# Reading a minibinder interface on a CheY-like/GGDEF response regulator, one mutation at a time

The residue to look at first is a phenylalanine on one of the target's strands: the binder's first helix lies against it, and two methionines sit nearby. The target is a response regulator from *Methylophaga frappieri* containing a CheY-like receiver domain and a GGDEF domain, though the sequence used may be only one domain of it. The binder is a 75-residue minibinder.

Nothing here has been tested at the bench; the structures and the effects on binding all come from computation.

Target sequence: MILSVMTQPENFTQDALTSQANVLEALLKQWHEAIEHESSVSVFLIKIDAYEEIEKKAACTRKILHKINQLLNRQDDHLCHFNRNMIMFITSELSYRQACQFAERIQASIVSLGLQQQINQTASAGITLSIGHVTYSPQREDTVGILDILSAAVRYCQEASKAGGNRCQTRLHTTVLR

Starting binder: SREEREKHAIHHMFLILVFPFLQRWEAEGAGEPDLERAERDIRRELEAFMRAQGFSLERYRDFVAGLFHSFFKRD

Structure prediction before any mutation:
């Protein structure tokens, strides 16, 4: 049932959490504002690596969301669950370089946090993230829509995961994403 | 106003319908997305919602078209 997908099982802090529909609504508003102001939007898909190996998944996810929320200080920052092991984050007015730096900062911050958590019986290193992201400056006559940048961010996140995780993946986009 | 309330409900339902497409597409390996089918499926569901709520499809045609244009960018 489509409506049942909007229910999230994990506990999250209320400070940065919004519903999935509210995050897409914010992205739509930021998309139109970016056209009007000749600025950008950024989408980040954040995957918790080796999620099925984590013993206390809900507690781990809460710590990760709390840490990401501590890094957020901008009015346009919006965060939600994408699914059980993935988080979607959107913001606006970052340059390509700034978005890369922010993704790397998130990824590195969670590595530091993972050194303080119980690791499951596999004795792997601490918890890590795979991050796919896109920063795009939409124009009124573009052939690129919001689903194109969301799809690209998902694909980049999977590329980061397939490459071994604990890394960020993106590409510099101009007006062609296809 | 009543029109503004109805537009808000339509807008919100559209966003609710878009998110599961992305989730399913990711779960299926994020291969080449069939955006044409996604658009048709989402439109069918949104129009069914509008009919069930008694919202005029003709009255909101341009509003709905604007939502789809922003996400899909197809004419």
């Amino acid at each position: 049932m489509i409506l049942s997908v909007m229910t999230q099982p994990e506990n999250f802090t209320q400070d940065a959490l919004t519903s999935q529909a509210n995050v897409l609504e914010a992205l739509l508003k930021q998309w139109h504002e970016a056209i009007e102001h000749e600025s950008s939007v950024s989408v980040f898909l954040i995957k918790i690596d080796a999620y099925e190996e984590i013993e206390k998944k809900a507690a781990c996810t809460r710590k990760i969301l709390h840490k990401i929320n501590q890094l957020l200080n901008r009015q346009d920052d919006h965060l939600c669950h994408f699914n059980r092991n993935m988080i979607m984050f959107i913001t606006s007015e970052l340059s390509y370089r700034q978005a890369c730096q922010f993704a790397e900062r998130i990824q590195a911050s969670i590595v530091s946090l993972g050194l303080q958590q119980q690791i499951n019986q596999t004795a792997s290193a601490g918890i890590t993230l795979s991050i796919g992201h896109v920063t795009y400056s939409p124009q009124r006559e573009d052939t690129v829509g919001i689903l194109d940048i969301l799809s690209a961010a998902v694909r980049y996140c999977q590329e980061a995961s397939k490459a071994g995780g604990n890394r960020c993946q993106t590409r510099l986009h101009t007006t062609v994403l296809r | 106003s009543r029109e503004e309330r109805e537009k808000h409900a339509i807008h919100h339902m559209f966003l609710i319908l878009v998110f599961p497409f992305l989730q399913r597409w990711e779960a299926e390996g994020a291969g080449e997305p069939d955006l044409e089918r996604a658009e048709r499926d989402i439109r069918r569901e949104l129009e069914a919602f509008m009919r069930a709520q008694g919202f005029s499809l003709e009255r909101y045609r341009d509003f709905v078209a604007g939502l789809f244009h922003s996400f899909f960018k197809r004419d």

That phenylalanine is the target's Phe82, with Met86 and Met88 close by. Two target helices complete the site: one offers Ala21, Leu24, Glu25 and Leu28, the other Leu147, Leu150, Ser151, Val154 and Gln158. The binder answers with Leu15, Val18, Phe19, Leu22 and Glu26 on helix 1, and Ser70, Phe71 and Phe72 on helix 3. Each round below is compared with the incumbent, which at first is the starting binder.

## Round 1: Trp25Gln and Ala30Gly

Carrying Trp25Gln and Ala30Gly, the binder is predicted to bind better than the incumbent. Both mutations carry forward.

Binder Trp25, on helix 1, rests against the target's Ser151 and Val154. Gln25 keeps both contacts and adds side-chain hydrogen bonds to Ser151, while its backbone bonds to Gln158. In the loop, Ala30 touches Gln158 and Gly30 hardly does. Elsewhere, binder Glu32 gains a salt bridge with Arg155, and Glu26 loses its hydrogen bond to Asn83. A polar side chain probably suits Ser151 better than an indole, but the two mutations arrive together, so their shares can't be separated.

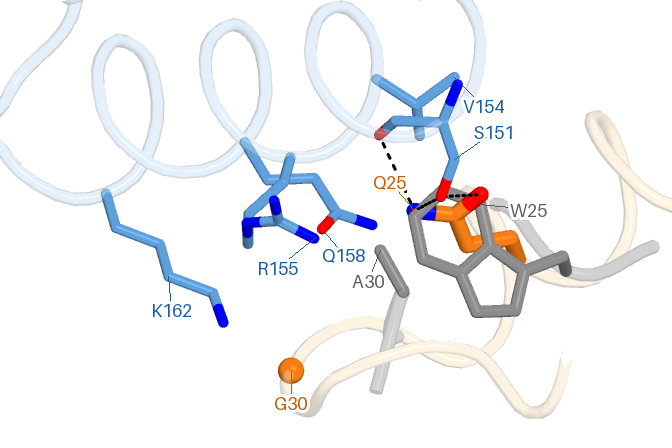
Close-up of Trp25Gln and Ala30Gly, with the old side chains gray, the new ones orange and target residues Ser151, Val154, Arg155, Gln158 and Lys162 blue. These views use one predicted model apiece and draw its polar contacts as dashes; the discussion ignores those that don't recur across predictions.

## Round 2: Ser70Asn

In this model, Ser70Asn appears to leave the binder no better or worse at binding the target. The incumbent stays.

Ser70 sits on helix 3, where it hydrogen-bonds to target His32 and pairs backbone to backbone with Ile146. Asn70 keeps both interactions and adds contact with Leu28. The likely reason for the flat result is that one small polar residue replaces another and the hydrogen bonds survive.

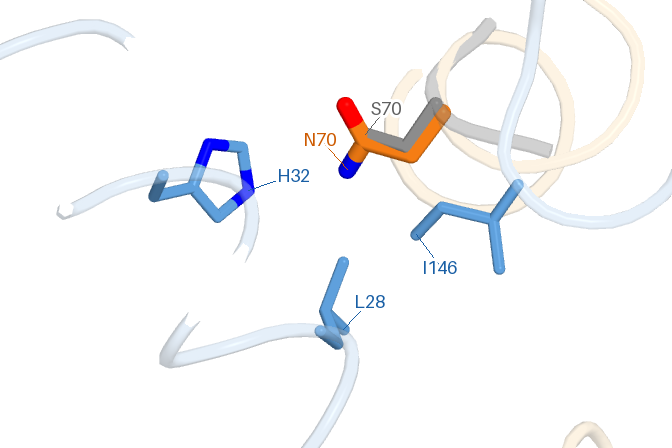
Close-up of Ser70Asn with target residues Leu28, His32 and Ile146.

## Round 3: Lys73Asn

In the Lys73Asn variant, the predicted interaction with the target is preserved, neither gaining nor losing noticeably. The incumbent stays.

Lys73 lies in the loop near the binder's C-terminus, against the target's Thr143, Val144 and Gly145. Asn73 is shorter and gives up Gly145, but its side chain hydrogen-bonds to the backbone of Asp142 and Thr143. The new polar contacts plausibly offset the lost reach.

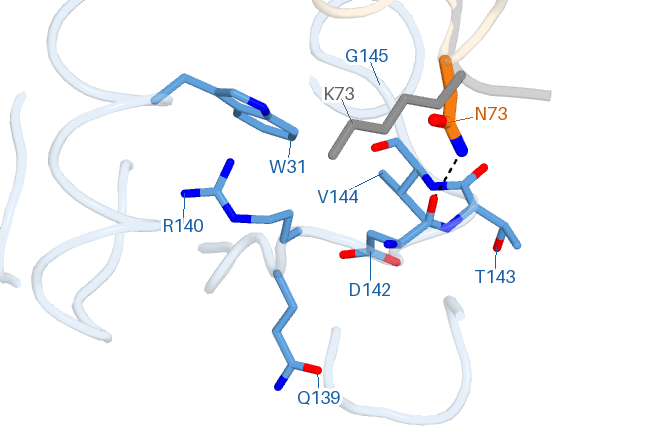
Close-up of Lys73Asn with target residues Trp31, Gln139, Arg140, Asp142, Thr143, Val144 and Gly145.

## Round 4: Leu67Ala

Carrying Leu67Ala, the binder is predicted to bind about like the incumbent, which stays in place.

Leu67 is on helix 3 and only grazes target Leu28. Ala67 reaches nothing steadily. On helix 1, binder Leu15 loses its contact with Leu24 while Ile16 picks up one with target Leu17. Trimming a side chain that contributes so little contact probably costs little.

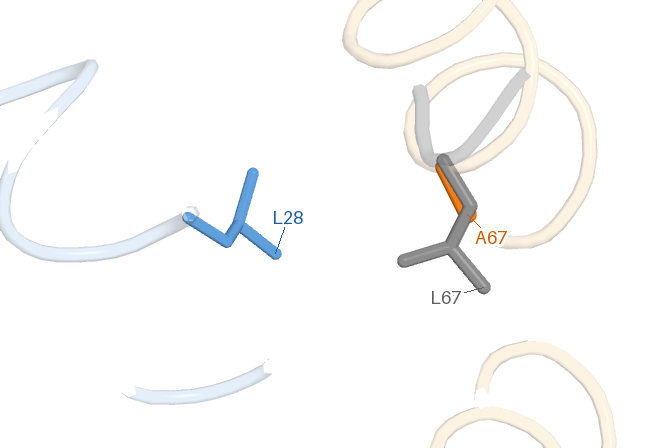
Close-up of Leu67Ala with target residue Leu28.

## Round 5: Glu26Tyr and Glu32Asp

In this model, Glu26Tyr and Glu32Asp together appear to leave the binder no better or worse at binding the target. The incumbent stays.

Glu26, late in helix 1, lies against the target's Phe82, Met86 and Val154, and its backbone bonds to Gln158. Tyr26 lets go of Phe82 but keeps the other contacts, adds Cys157, and hydrogen-bonds to Gln158 through its side chain too. Asp32 retains the salt bridge with Arg155, as its matching charge would suggest. Binder Leu22 and Pro33 also gain contacts, with Val154 and Ser151. On balance, the exchanges seem to cancel.

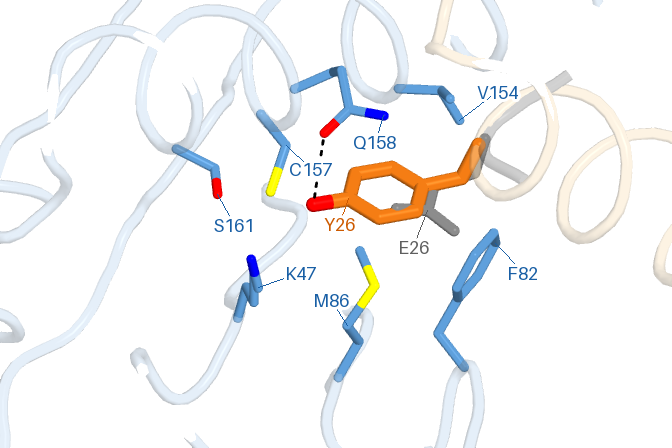
Close-up of Glu26Tyr with target residues Lys47, Phe82, Met86, Val154, Cys157, Gln158 and Ser161.

## Round 6: Glu26His

In the Glu26His variant, the predicted interaction with the target is preserved at about the same strength. The incumbent stays.

His26 still covers Phe82 and Met86, but the contact with Val154 and the backbone bond to Gln158 disappear. Binder Glu32 also loses its salt bridge with Arg155, while Pro33 gains contact with Ser151. Holding on to the hydrophobic strand residues may be what keeps this swap neutral.

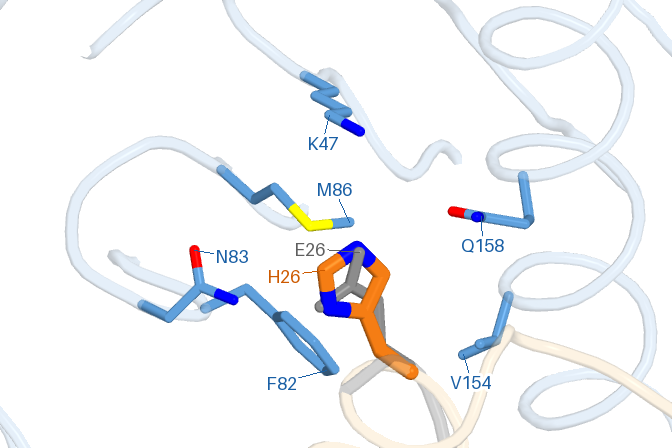
Close-up of Glu26His with target residues Lys47, Phe82, Asn83, Met86, Val154 and Gln158.

## Round 7: Glu26Gln and Phe72Lys

Carrying Glu26Gln and Phe72Lys, the binder is predicted to bind far worse than the incumbent, which stays.

Gln26 looks harmless on paper: it keeps every contact Glu26 had and adds a hydrogen bond to Asn83. On helix 3, Phe72 rests on target Leu147, whereas Lys72 merely brushes Gly145 and Asp148. Binder Leu22 also loses Leu147, Phe71 trades Leu28 for Leu147, and the Glu32 salt bridge with Arg155 goes. Putting a charged chain where an aromatic ring met a leucine is the likelier problem, although the pair was never split.

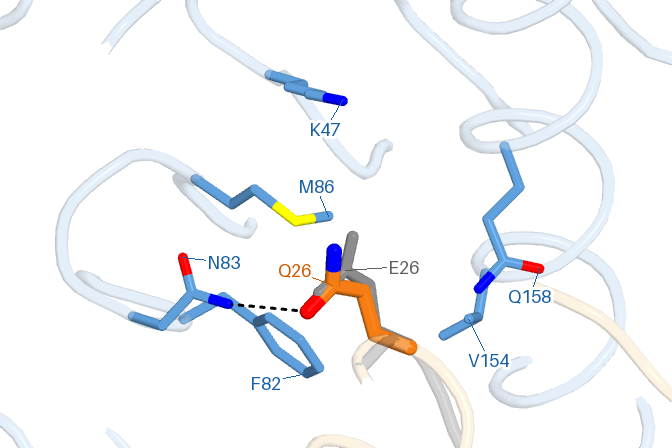
Close-up of Glu26Gln with target residues Lys47, Phe82, Asn83, Met86, Val154 and Gln158.

## Round 8: Gly29Gln and Phe71Met

In this model, Gly29Gln and Phe71Met appear to leave the binder worse at binding the target. The incumbent stays.

Gly29, in the loop after helix 1, barely meets Gln158; Gln29 barely meets Lys162 instead. On helix 3, Phe71 covers Leu28 and Ile146. Met71 keeps Ile146 and the backbone pairing with Ile146 and Leu147, but exchanges Leu28 for Leu147. Binder His11 moves onto Leu28. Losing the aromatic ring may hurt, but Gly29Gln could share the blame.

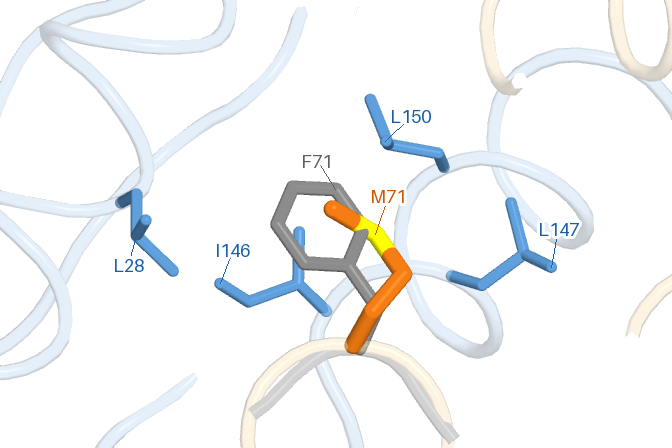
Close-up of Phe71Met with target residues Leu28, Ile146, Leu147 and Leu150.

## Round 9: His11Leu

In the His11Leu variant, the interaction with the target is predicted to be strengthened. Leu11 joins Gln25 and Gly30 in the new incumbent.

His11 is near the start of helix 1, against target Glu25, and Leu11 touches that same residue. The only listed change elsewhere is a loss, the backbone bond from binder residue 26 to Gln158. The contacts therefore don't explain the gain.

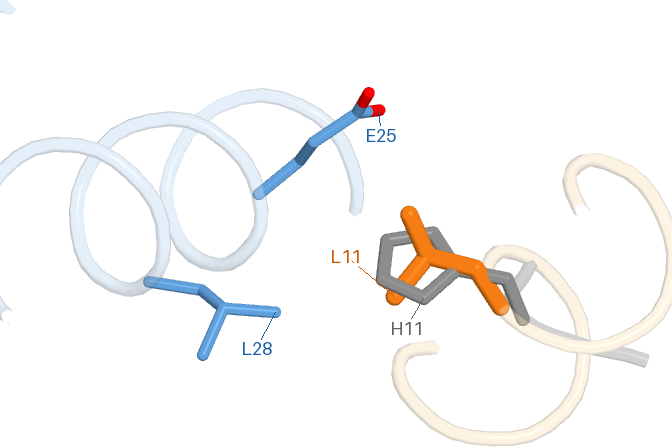
Close-up of His11Leu with target residues Glu25 and Leu28.

## Round 10: Ile16Val and Glu26Arg

Carrying Ile16Val and Glu26Arg, the binder is predicted to bind worse than the incumbent, which stays.

Ile16 and Val16 both make only glancing contact with the target's first helix. In the incumbent, Glu26 lies on Phe82, Met86 and Val154 and hydrogen-bonds to Asn83; Arg26 keeps only Val154. Binder Val18 loses Leu24, and Gln25 loses its contacts with the Ser151 side chain. Reversing the charge at position 26, with target Lys47 and Arg155 in the area, may contribute, but Ile16Val comes along with it.

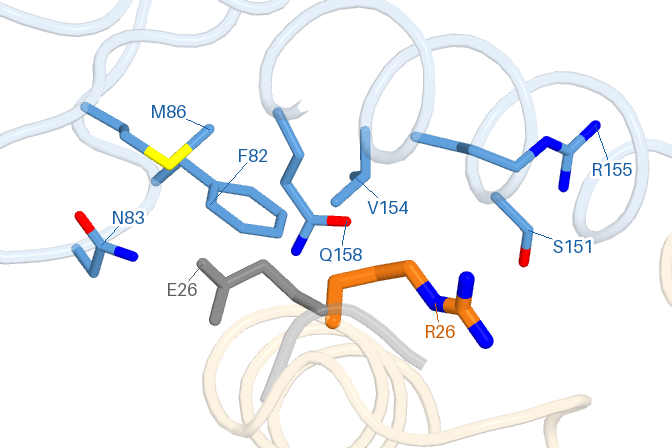
Close-up of Glu26Arg with target residues Phe82, Asn83, Met86, Ser151, Val154, Arg155 and Gln158.

## Round 11: Glu26Thr and Phe71Asp

In this model, Glu26Thr and Phe71Asp appear to leave the binder far worse at binding the target. The incumbent stays.

Thr26 drops Phe82 and the bond to Asn83, keeping Met86 and Val154. Asp71 loses everything Phe71 had, including the backbone pairing with Ile146 and Leu147. The binder shifts on the target, Ser70 loses His32 and Ile146, and Leu22 loses Leu147. A charged residue is a poor replacement for a ring set against Leu28 and Ile146, which probably matters here, though the share due to Glu26Thr is unknown.

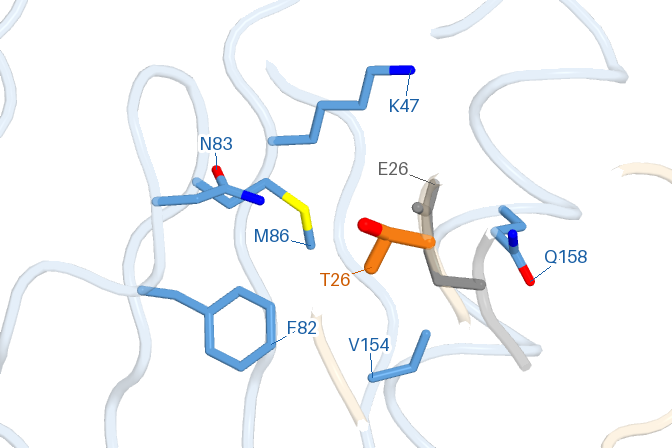
Close-up of Glu26Thr with target residues Lys47, Phe82, Asn83, Met86, Val154 and Gln158.

## Round 12: Phe19Met and Glu32Met

In the Phe19Met and Glu32Met variant, the predicted interaction with the target is preserved, roughly level with the incumbent, which stays.

Phe19, mid-helix 1, spans the target's Gln20, Leu24, Cys80, Phe82 and Met88. Met19 holds Gln20, Leu24 and Phe82. Met32 settles on Arg155, which Glu32 only grazes in this incumbent, and binder Glu26 gains a salt bridge with Lys47 as well as bonds to Gln158. Methionine is still hydrophobic, which may be why the core of the contact survives.

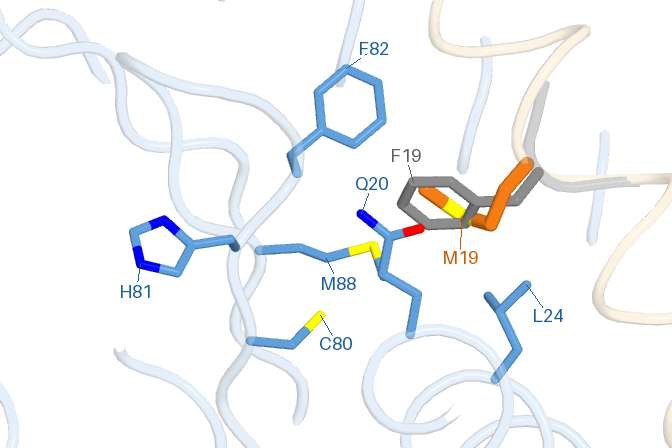
Close-up of Phe19Met with target residues Gln20, Leu24, Cys80, His81, Phe82 and Met88.

## Round 13: Pro33Ser

Carrying Pro33Ser, the binder is predicted to bind worse than the incumbent, which stays.

Pro33 is a loop residue resting on target Ser151, and Ser33 makes no steady contact. Nearby, Gln25 loses its bond to the Ser151 backbone and its contact with Val154, and Phe21 loses Leu147. A few contacts appear elsewhere, including Phe71 on Leu147. Serine's smaller side chain probably fails to fill proline's place.

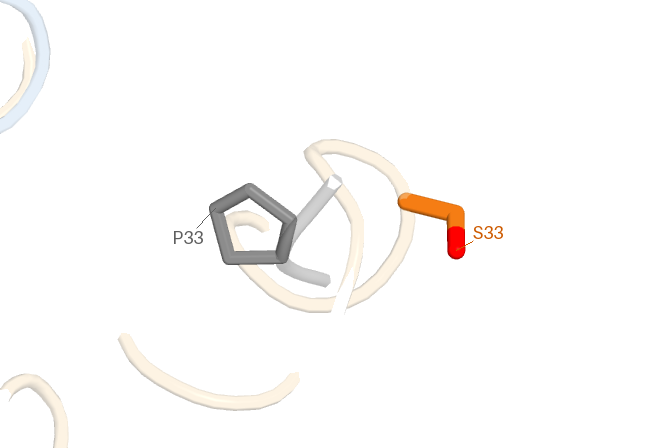
Close-up of Pro33Ser, with the old binder laid onto the new pose and no target residue close enough to be drawn.

## Round 14: His12Met

In this model, His12Met appears to leave the binder no better or worse at binding the target. The incumbent stays.

His12, on helix 1, scarcely meets target Ala21, while Met12 makes proper contact with it. Binder His8 also gains a hydrogen bond to Glu25. Contact with so small a residue as alanine may simply add little.

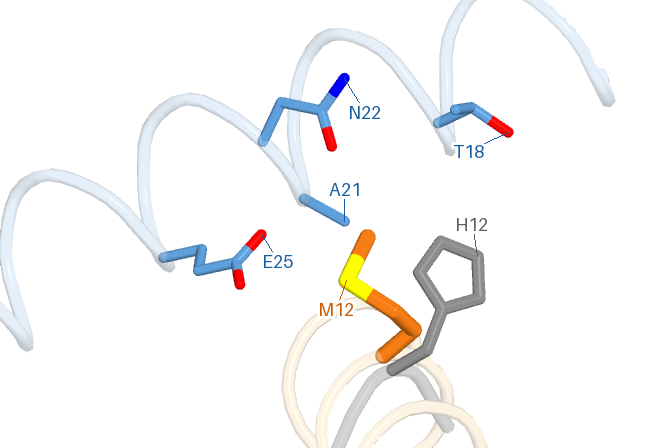
Close-up of His12Met with target residues Thr18, Ala21, Asn22 and Glu25.

## Round 15: Gly29Asp and Pro33Glu

In the Gly29Asp and Pro33Glu variant, the predicted interaction with the target is weakened. The incumbent stays.

Asp29, like Gly29, has only faint contact with Gln158. Glu33 loses Ser151, and Gln25 again gives up the Ser151 backbone and Val154; Val18 also loses Leu24. Losing proline's contact is a plausible cause, in keeping with Pro33Ser, but Gly29Asp may add to it.

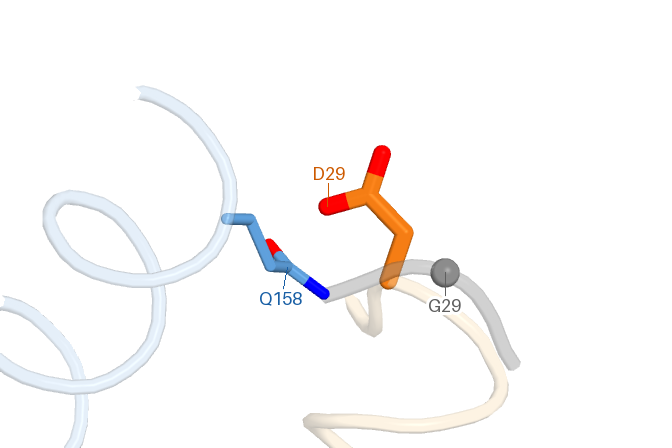
Close-up of Gly29Asp, with the old binder laid onto the new pose and target residue Gln158 drawn.

## The final design

The best design is the incumbent from round 9, carrying His11Leu, Trp25Gln and Ala30Gly. It is predicted to bind better than the starting binder, and the model is confident about its interface.

Final binder: SREEREKHAILHMFLILVFPFLQRQEAEGGGEPDLERAERDIRRELEAFMRAQGFSLERYRDFVAGLFHSFFKRD

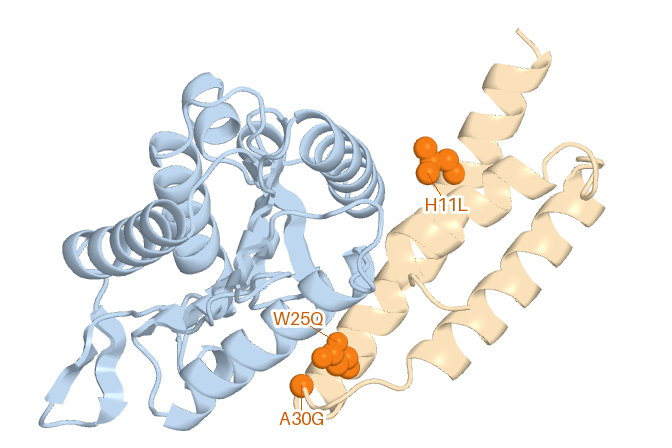
The whole final complex, with the target pale blue, the binder pale orange and the side chains that differ from the start shown as orange spheres.

## What this target wants from a binder

The predictions favor a hydrophobic helix 1 laid across Leu24, Phe82 and Leu147, with Leu15, Val18, Phe19 and Leu22 carrying much of the contact. Position 19 seems to accept methionine as well as phenylalanine, though that was seen only alongside Glu32Met. Position 11 favors leucine over histidine, for reasons the contacts don't show.

Beside Ser151, the predictions favor glutamine at position 25, with the caveat that it came with Ala30Gly. Proline at 33 is worth keeping: serine alone is predicted to weaken binding, and glutamate does no better in a pair. Position 26 is more forgiving. Histidine is neutral, as is tyrosine alongside Glu32Asp, while arginine, threonine and glutamine appear only in losing pairs, so none of the three is condemned by itself.

On helix 3, the safest reading is to keep the aromatic rings at 71 and 72 against Leu28, Ile146 and Leu147, and to avoid charge there. Every variant at these two positions is predicted to do worse, always with a second mutation present. Position 70 tolerates a small polar residue that can reach His32, and position 73 accepts lysine or asparagine.